The starting design is a 92-residue helical minibinder set against an anti-sigma factor antagonist from the Bacteroidota/Chlorobiota group. All structures and outcomes here are computed, and none is confirmed by experiment.

Target: MHNPSVMSFSVEPLNAETVVIRVGKALDFRNAAEFKAICQEQVQNGVRNFILDFSETGILDSTGLGAIFSLYRQVSPRNGQVVFASVSRPVQVVVQLTRTYKVFRQFPTVEAAQEALQQT

Starting design: SNEEDEEEEEEIKELLKEMDEKIKELEKYMKELRELVSPETTIWIQSAQLFIDLYEELVDDGGLDKEILKVLLETIKDQVSEMKKAIEKAKQ

Predicted structure:
Amino acid sequence: MHNPSVMSFSVEPLNAETVVIRVGKALDFRNAAEFKAICQEQVQNGVRNFILDFSETGILDSTGLGAIFSLYRQVSPRNGQVVFASVSRPVQVVVQLTRTYKVFRQFPTVEAAQEALQQT
Amino acid sequence: SNEEDEEEEEEIKELLKEMDEKIKELEKYMKELRELVSPETTIWIQSAQLFIDLYEELVDDGGLDKEILKVLLETIKDQVSEMKKAIEKAKQ
């Protein structure tokens, strides 16, 4: 069992099909595999909509982005969505540089994302 | 089904070929920007390298579906266009 301060991911269920993943301080090569495993468990439990909360996140690299794309690929066939909420400035730079905003909608808050996803 | 699968596989092969061609073009412009050596050109080089690293990660993950490939292709086309403009601006 990992130390919570080192792991930094948390899962907050909103309903049977939607969860919030609080990303924490980083999503990068050091922890992308853990992120994938957590999300895969949620998908296996029937979750298809993921709100990624980046409010505390200071680091996102290509490996972390790759993990997010892997999640997108898993849920897209089920009409599921992966969206970003509360995107921090460091993460926004990465999203802008890679143009990944074309794939992942962004919302200013988790609440805004939740409201948008309820309108399936 | 078999015809649908074969058509999708061929389309994916064509998209991957176009991506490889755009990657080469992006690398060419990265080299040109490095030769110009300015603070403004560094951000475009970093952007291009980050995109290449992401693409390689997605390829290594066991495949890209058609929808993701189309988005990445649009993205790299935008990056090539912006780098070309940055090169032109830096030479002024």

Binder helix 2 lays Leu50, Leu54 and Leu58 across a largely hydrophobic target surface that includes Leu65, Phe69 and Val94. Helix 3 sets Ile68, Val71 and Thr75 against the target's Phe69, Val103 and Arg99, respectively. Salt bridges join binder Asp61 to target Lys36 and binder Asp78 to target Lys102.

## Mutant 1: W44R, D61N

In binder helix 2, Trp44 grazes target Arg99 and Asp61 pairs with target Lys36. With W44R and D61N, predicted affinity worsens. Arg44 finds no stable partner and Asn61 only brushes Lys36, so the lost charge pair may be responsible. The starting design remains the running best.

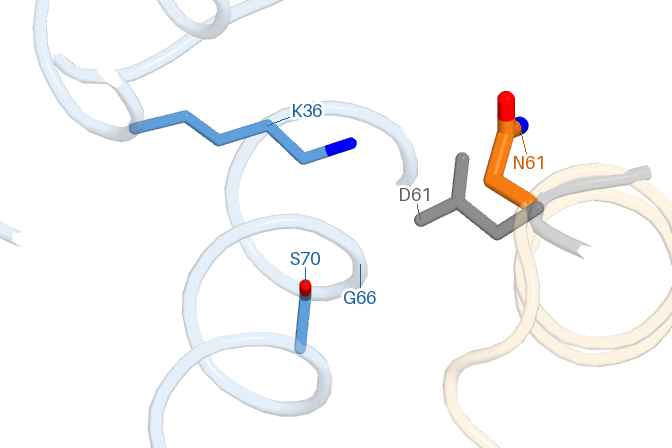
D61N near target Lys36, Gly66 and Ser70, with the old side chain gray, the new one orange and target residues blue. Throughout, dashed lines are the polar contacts of just the one model drawn; only those that persist from model to model count as bonds in the text.

## Mutant 2: N2T, G63L, T75A, E82K

Binder Asn2 has no steady target contact, loop residue Gly63 skims target Arg73, and in helix 3 Thr75 rests on target Arg99 while Glu82 grazes it. The computed verdict on this variant is strongly beneficial, and all four mutations are carried forward.

Leu63 now lies on target Gly66 and Ser70, and Ala75 on Thr98 and Arg99, whereas Thr2 and Lys82 have no lasting partners. Binder Phe51 gains target Leu97 and Thr98, although Ser47 loses a hydrogen bond and Leu50 some packing. Added burial at 63 and a closer fit at 75 are plausible causes, but neither is isolated.

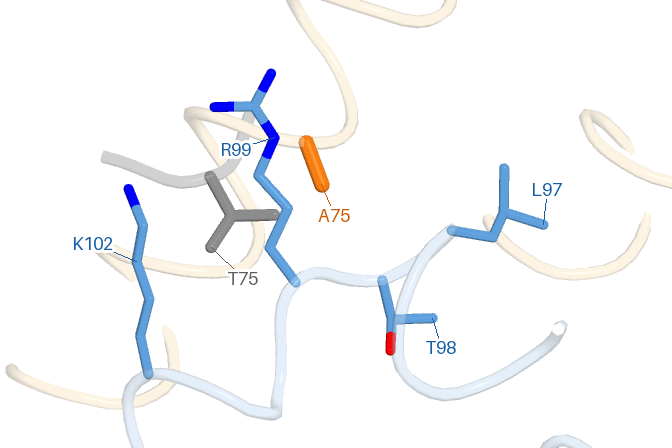
T75A with target Leu97, Thr98, Arg99 and Lys102.

## Mutant 3: S47L, L72W

Ser47 in helix 2 touches target Leu97, and Leu72 in helix 3 touches target Phe69. Introduced together, S47L and L72W are a large setback for predicted binding and are dropped. No reliable bound arrangement emerges; the bulky tryptophan may crowd the interface.

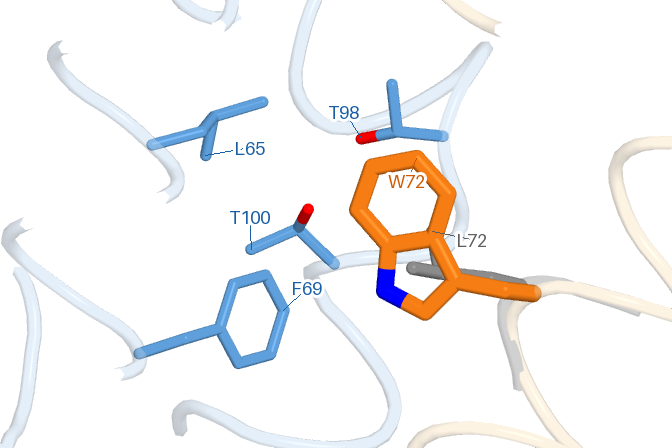
L72W with target Leu65, Phe69, Thr98 and Thr100.

## Mutant 4: S47H, D65T

Binder Ser47 again starts on target Leu97, while Asp65 in the loop leans on target Tyr72. The predicted verdict is a gain, and both mutations enter the running best. His47 keeps Leu97, and Thr65 meets target Arg73. Binder Leu63 adds target Phe69 and a backbone hydrogen bond to Arg73, while Leu50 trades target Ser62 and Leu97 for Val94. A better-seated loop could explain the result.

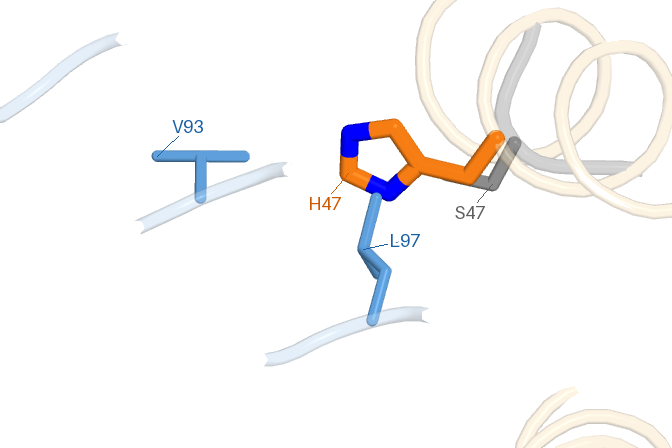
S47H with target Val93 and Leu97.

## Mutant 5: L54A, L64Q

Leu54 in helix 2 sits against target Leu65 and Thr98, and loop residue Leu64 skims target Arg73. Modelled affinity worsens sharply, and neither mutation is kept. Ala54 contacts only target Ser62, while the Gln64 backbone hydrogen-bonds to Arg73. That bond probably cannot make up for the lost hydrophobic packing.

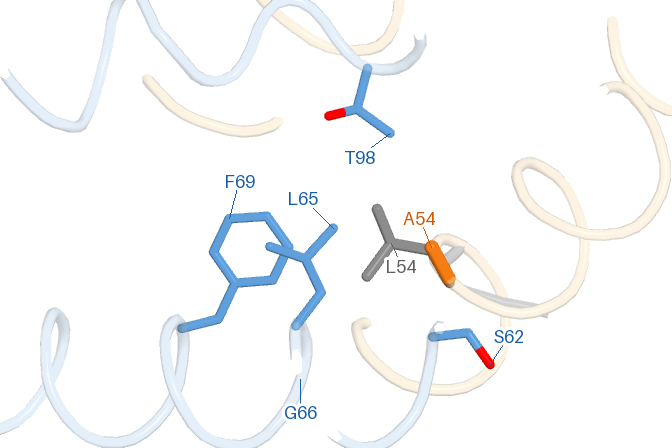
L54A with target Ser62, Leu65, Gly66, Phe69 and Thr98.

## Mutant 6: D53T, L72V

Asp53 in helix 2 and Leu72 in helix 3 lightly touch target Ser62 and Thr98, respectively. The variant is computed to be detrimental and is set aside. Thr53 settles on Ser62 and Val72 grazes target Phe69, but binder Leu63 loses its hydrogen bond to target Arg73. With other contacts gained, the cause is unclear.

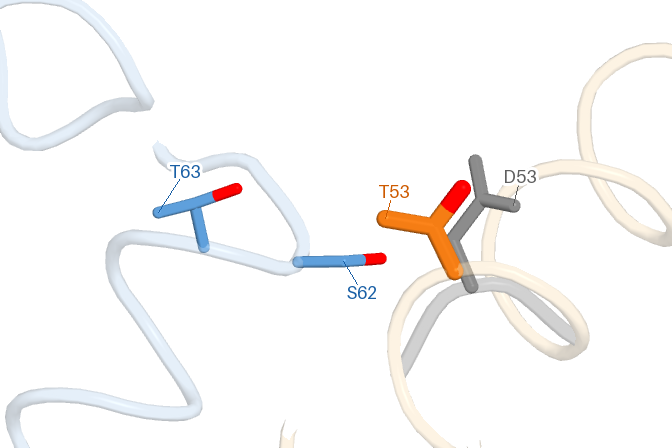
D53T with target Ser62 and Thr63.

## Mutant 7: D53L, G62D

Binder Asp53 brushes target Ser62, and the loop's Gly62 hydrogen-bonds through its backbone to target Arg73. In this binder, the pair is a roughly neutral change for predicted binding and is not retained. Both contacts persist, presumably because one is marginal and the other needs no side chain.

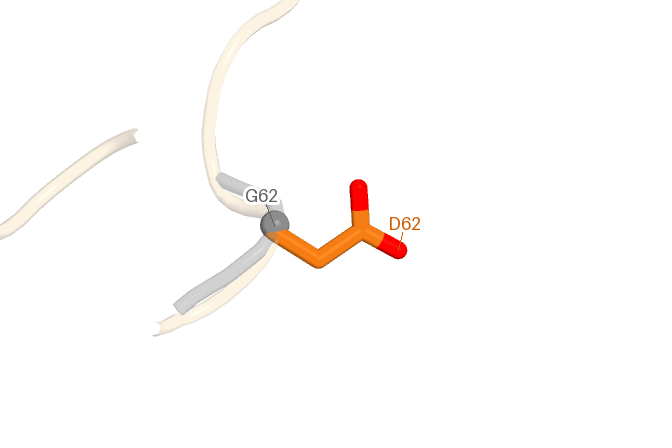
G62D, with no target residue near enough to draw.

## Mutant 8: L58F, G62R

Leu58 in helix 2 rests on target Phe69, and binder Gly62 holds target Arg73. The computed verdict is a loss, so the running best stands. Phe58 lies on target Gly66 instead. Arg62 keeps the backbone bond, but neighbouring Leu63 stops packing against Arg73. The ring may fit poorly, or the added positive charge may disturb the loop.

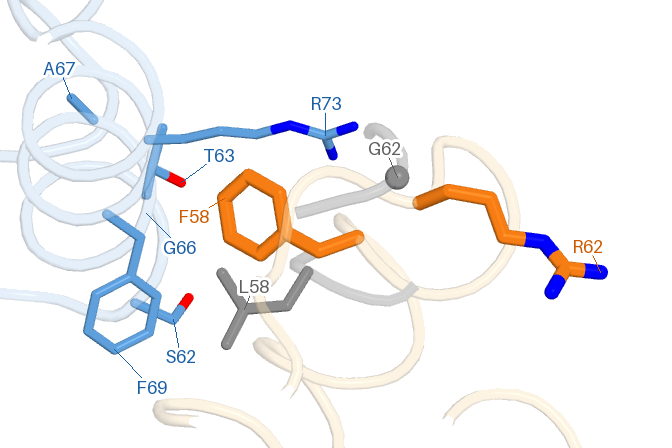
L58F and G62R with target Ser62, Thr63, Gly66, Ala67, Phe69 and Arg73.

## Mutant 9: L50R, L63F

Leu50 in helix 2 contacts target Val94, and the loop's Leu63 spans target Phe69, Ser70 and Arg73. Expected affinity falls steeply, and both mutations are discarded. The binder cannot be placed with confidence. Burying a charge at 50 would be costly, though a rigid ring at 63 could also interfere.

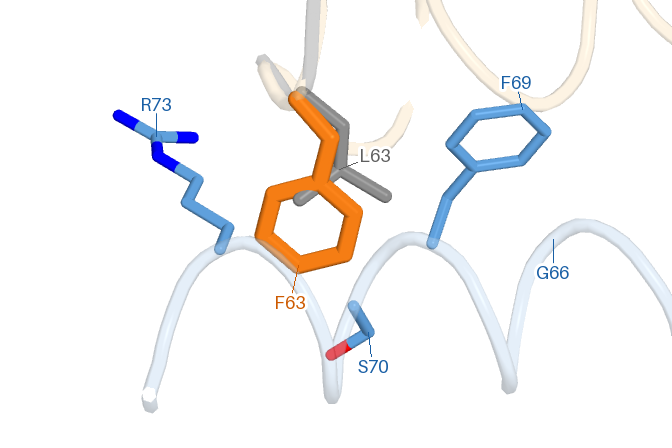
L63F with target Gly66, Phe69, Ser70 and Arg73.

## Mutant 10: H47I, A75W

Binder His47 lies on target Leu97, and Ala75 against target Thr98 and Arg99. This variant is predicted to be severely detrimental and is not kept. There is no dependable complex to inspect, but tryptophan may well overfill the space that alanine occupies.

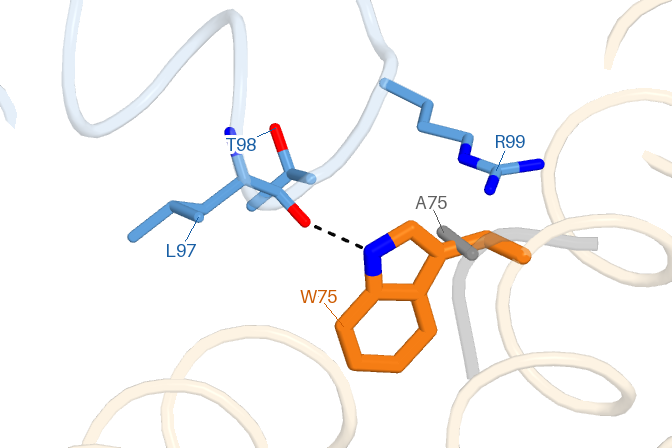
A75W with target Leu97, Thr98 and Arg99.

## Mutant 11: L50F, E67H

Binder Leu50 reaches only target Val94, and Glu67 in helix 3 has no steady partner. Introduced together, the mutations are an improvement for predicted binding and join the running best. Phe50 spreads across the target's Asp61, Ser62, Leu65, Val94, Leu97 and Thr98, whereas His67 merely grazes target Tyr72, Lys102 and Val103. The ring probably fills a hollow that leucine leaves partly empty, although its effect is not tested alone.

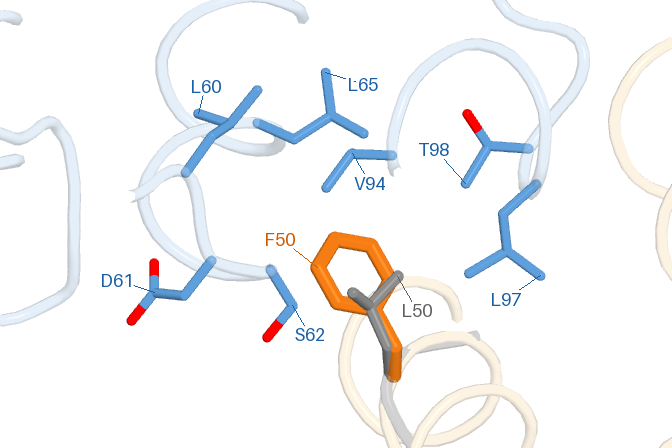
L50F with target Leu60, Asp61, Ser62, Leu65, Val94, Leu97 and Thr98.

## Mutant 12: F50M, L63M, H67N, I68L

Binder Phe50 occupies that hollow, Leu63 grips target Phe69, Ser70 and Arg73, His67 makes only glancing contacts, and Ile68 meets target Phe69 and Tyr72. Predicted affinity worsens greatly, and the set is dropped. Met50 loses target Leu65 and Thr98, Met63 loses Phe69 and the Arg73 hydrogen bond, Asn67 disengages, and Leu68 loses Tyr72. Shape therefore seems to matter alongside hydrophobicity.

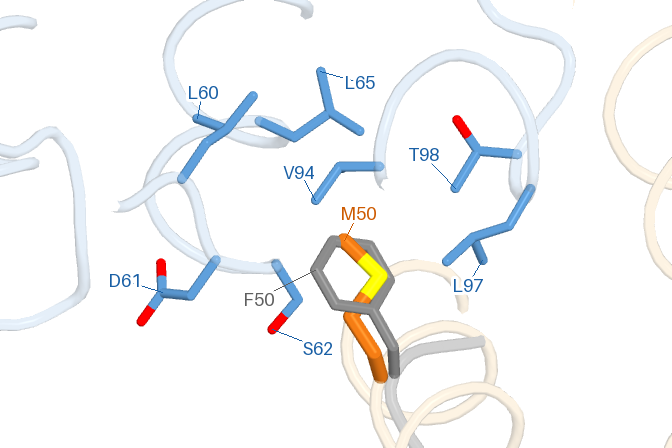
F50M with target Leu60, Asp61, Ser62, Leu65, Val94, Leu97 and Thr98.

## Mutant 13: T41A, I43R, Q46R, E74Q

Thr41, Ile43 and Gln46 in helix 2 make no stable target contact, and Glu74 in helix 3 skims target Arg99. The variant is computed to be largely inconsequential, leaving the running best unchanged. Gln74 rests more fully on Arg99, while the other three stay unengaged, which may explain the tolerance.

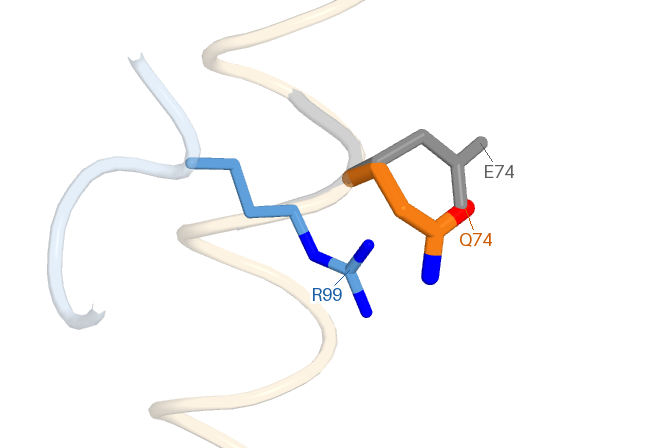
E74Q with target Arg99.

## Mutant 14: L54Q, E74L

Binder Leu54 presses on target Leu65, and Glu74 just reaches target Arg99. The predicted verdict is a heavy loss, and neither mutation is retained. No trustworthy placement results. As with alanine, the likely problem is removing leucine from a nonpolar site, here in exchange for a polar amide.

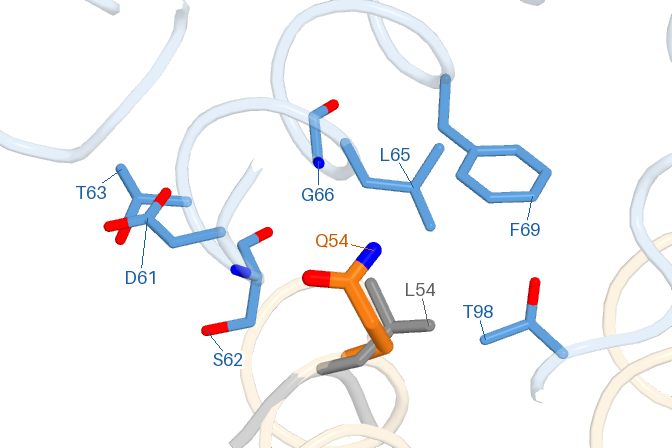
L54Q, overlaid on the earlier design's pose, with target Asp61, Ser62, Thr63, Leu65, Gly66, Phe69 and Thr98.

## Mutant 15: F50L, D53Y, L64A, V71K

Binder Phe50 fills its hollow, Asp53 and Leu64 brush target Ser62 and Arg73, and Val71 in helix 3 contacts target Arg99, Lys102 and Val103. Modelled affinity drops sharply, and the mutations are discarded. The bound arrangement becomes uncertain. Losing the ring and placing lysine beside positive target residues may both contribute.

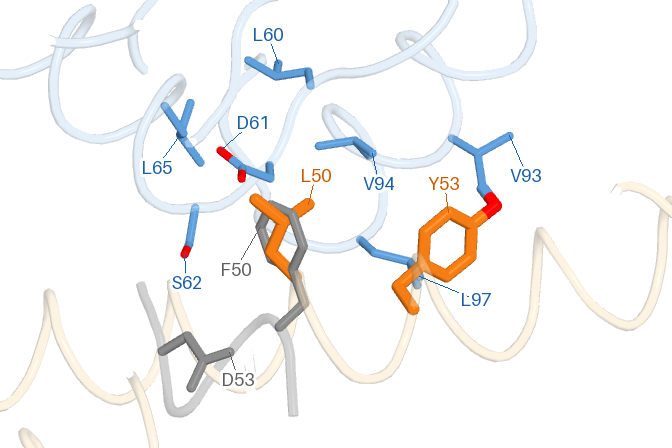
F50L and D53Y with target Leu60, Asp61, Ser62, Leu65, Val93, Val94 and Leu97.

## Mutant 16: F51Y, T65W, I68Y, E74G

Binder Phe51 touches target Leu97, Thr65 target Arg73, and Ile68 target Phe69 and Tyr72, while Glu74 grazes target Arg99. Together, the mutations are about neutral for predicted binding and are not adopted.

Tyr51 and Tyr68 hydrogen-bond to the target backbone at Leu97 and Thr98, Trp65 covers target Phe69, Tyr72 and Arg73, and Gly74 still skims Arg99. Contacts lost by binder Phe50, Leu63 and Val71 may offset these additions.

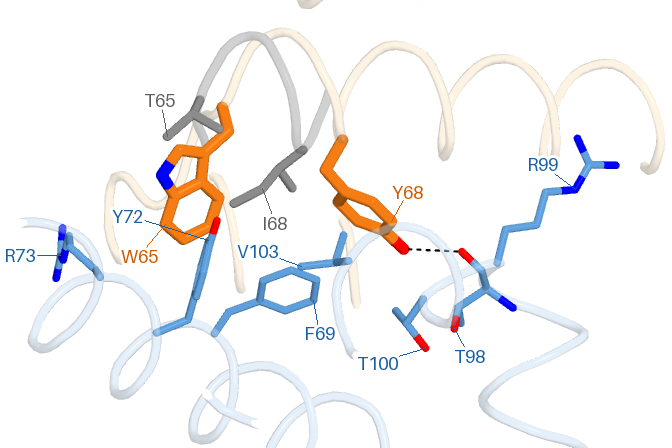
I68Y and T65W with target Phe69, Tyr72, Arg73, Thr98, Arg99, Thr100 and Val103.

## What the predictions favor

The overall best is mutant 11, which carries N2T, S47H, L50F, G63L, D65T, E67H, T75A and E82K. Its interface is confidently modelled, and its predicted binding is far better than that of the start.

Final design: STEEDEEEEEEIKELLKEMDEKIKELEKYMKELRELVSPETTIWIQHAQFFIDLYEELVDDGLLTKHILKVLLEAIKDQVSKMKKAIEKAKQ

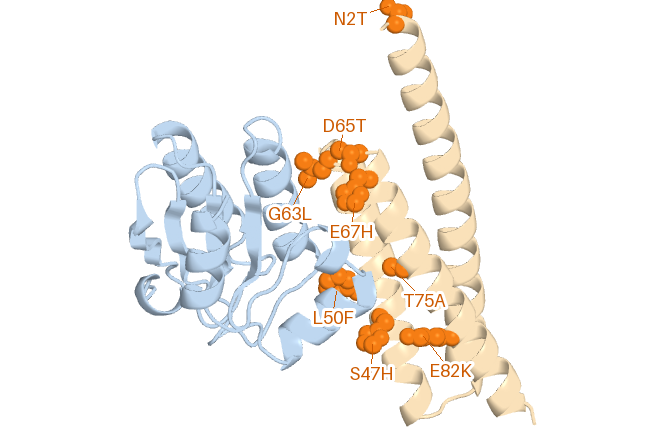
The final complex, with the target pale blue, the binder pale orange and side chains that differ from the start as orange spheres.

Because mutations always come in groups, preferences at single positions are inferences. On binder helix 2, the predictions favor an aromatic ring at 50 between target Leu65 and Val94, with leucines at 54 and 58 against target Leu65 and Phe69, and His47 and Phe51 on target Leu97. In the loop, they favor leucine at 63, threonine at 65 and backbone hydrogen bonds to target Arg73. Helix 3 suits compact nonpolar residues: Ile68, Val71 and Ala75. Binder Asp61 and Asp78 complement target Lys36 and Arg99.

Binder positions 41, 43, 46 and 74 appear tolerant. The predictions disfavor designs that shrink position 54 or make it polar, place positive charge at 50 or 71, remove the acid at 61, or put large aromatics at 58, 63, 72 or 75.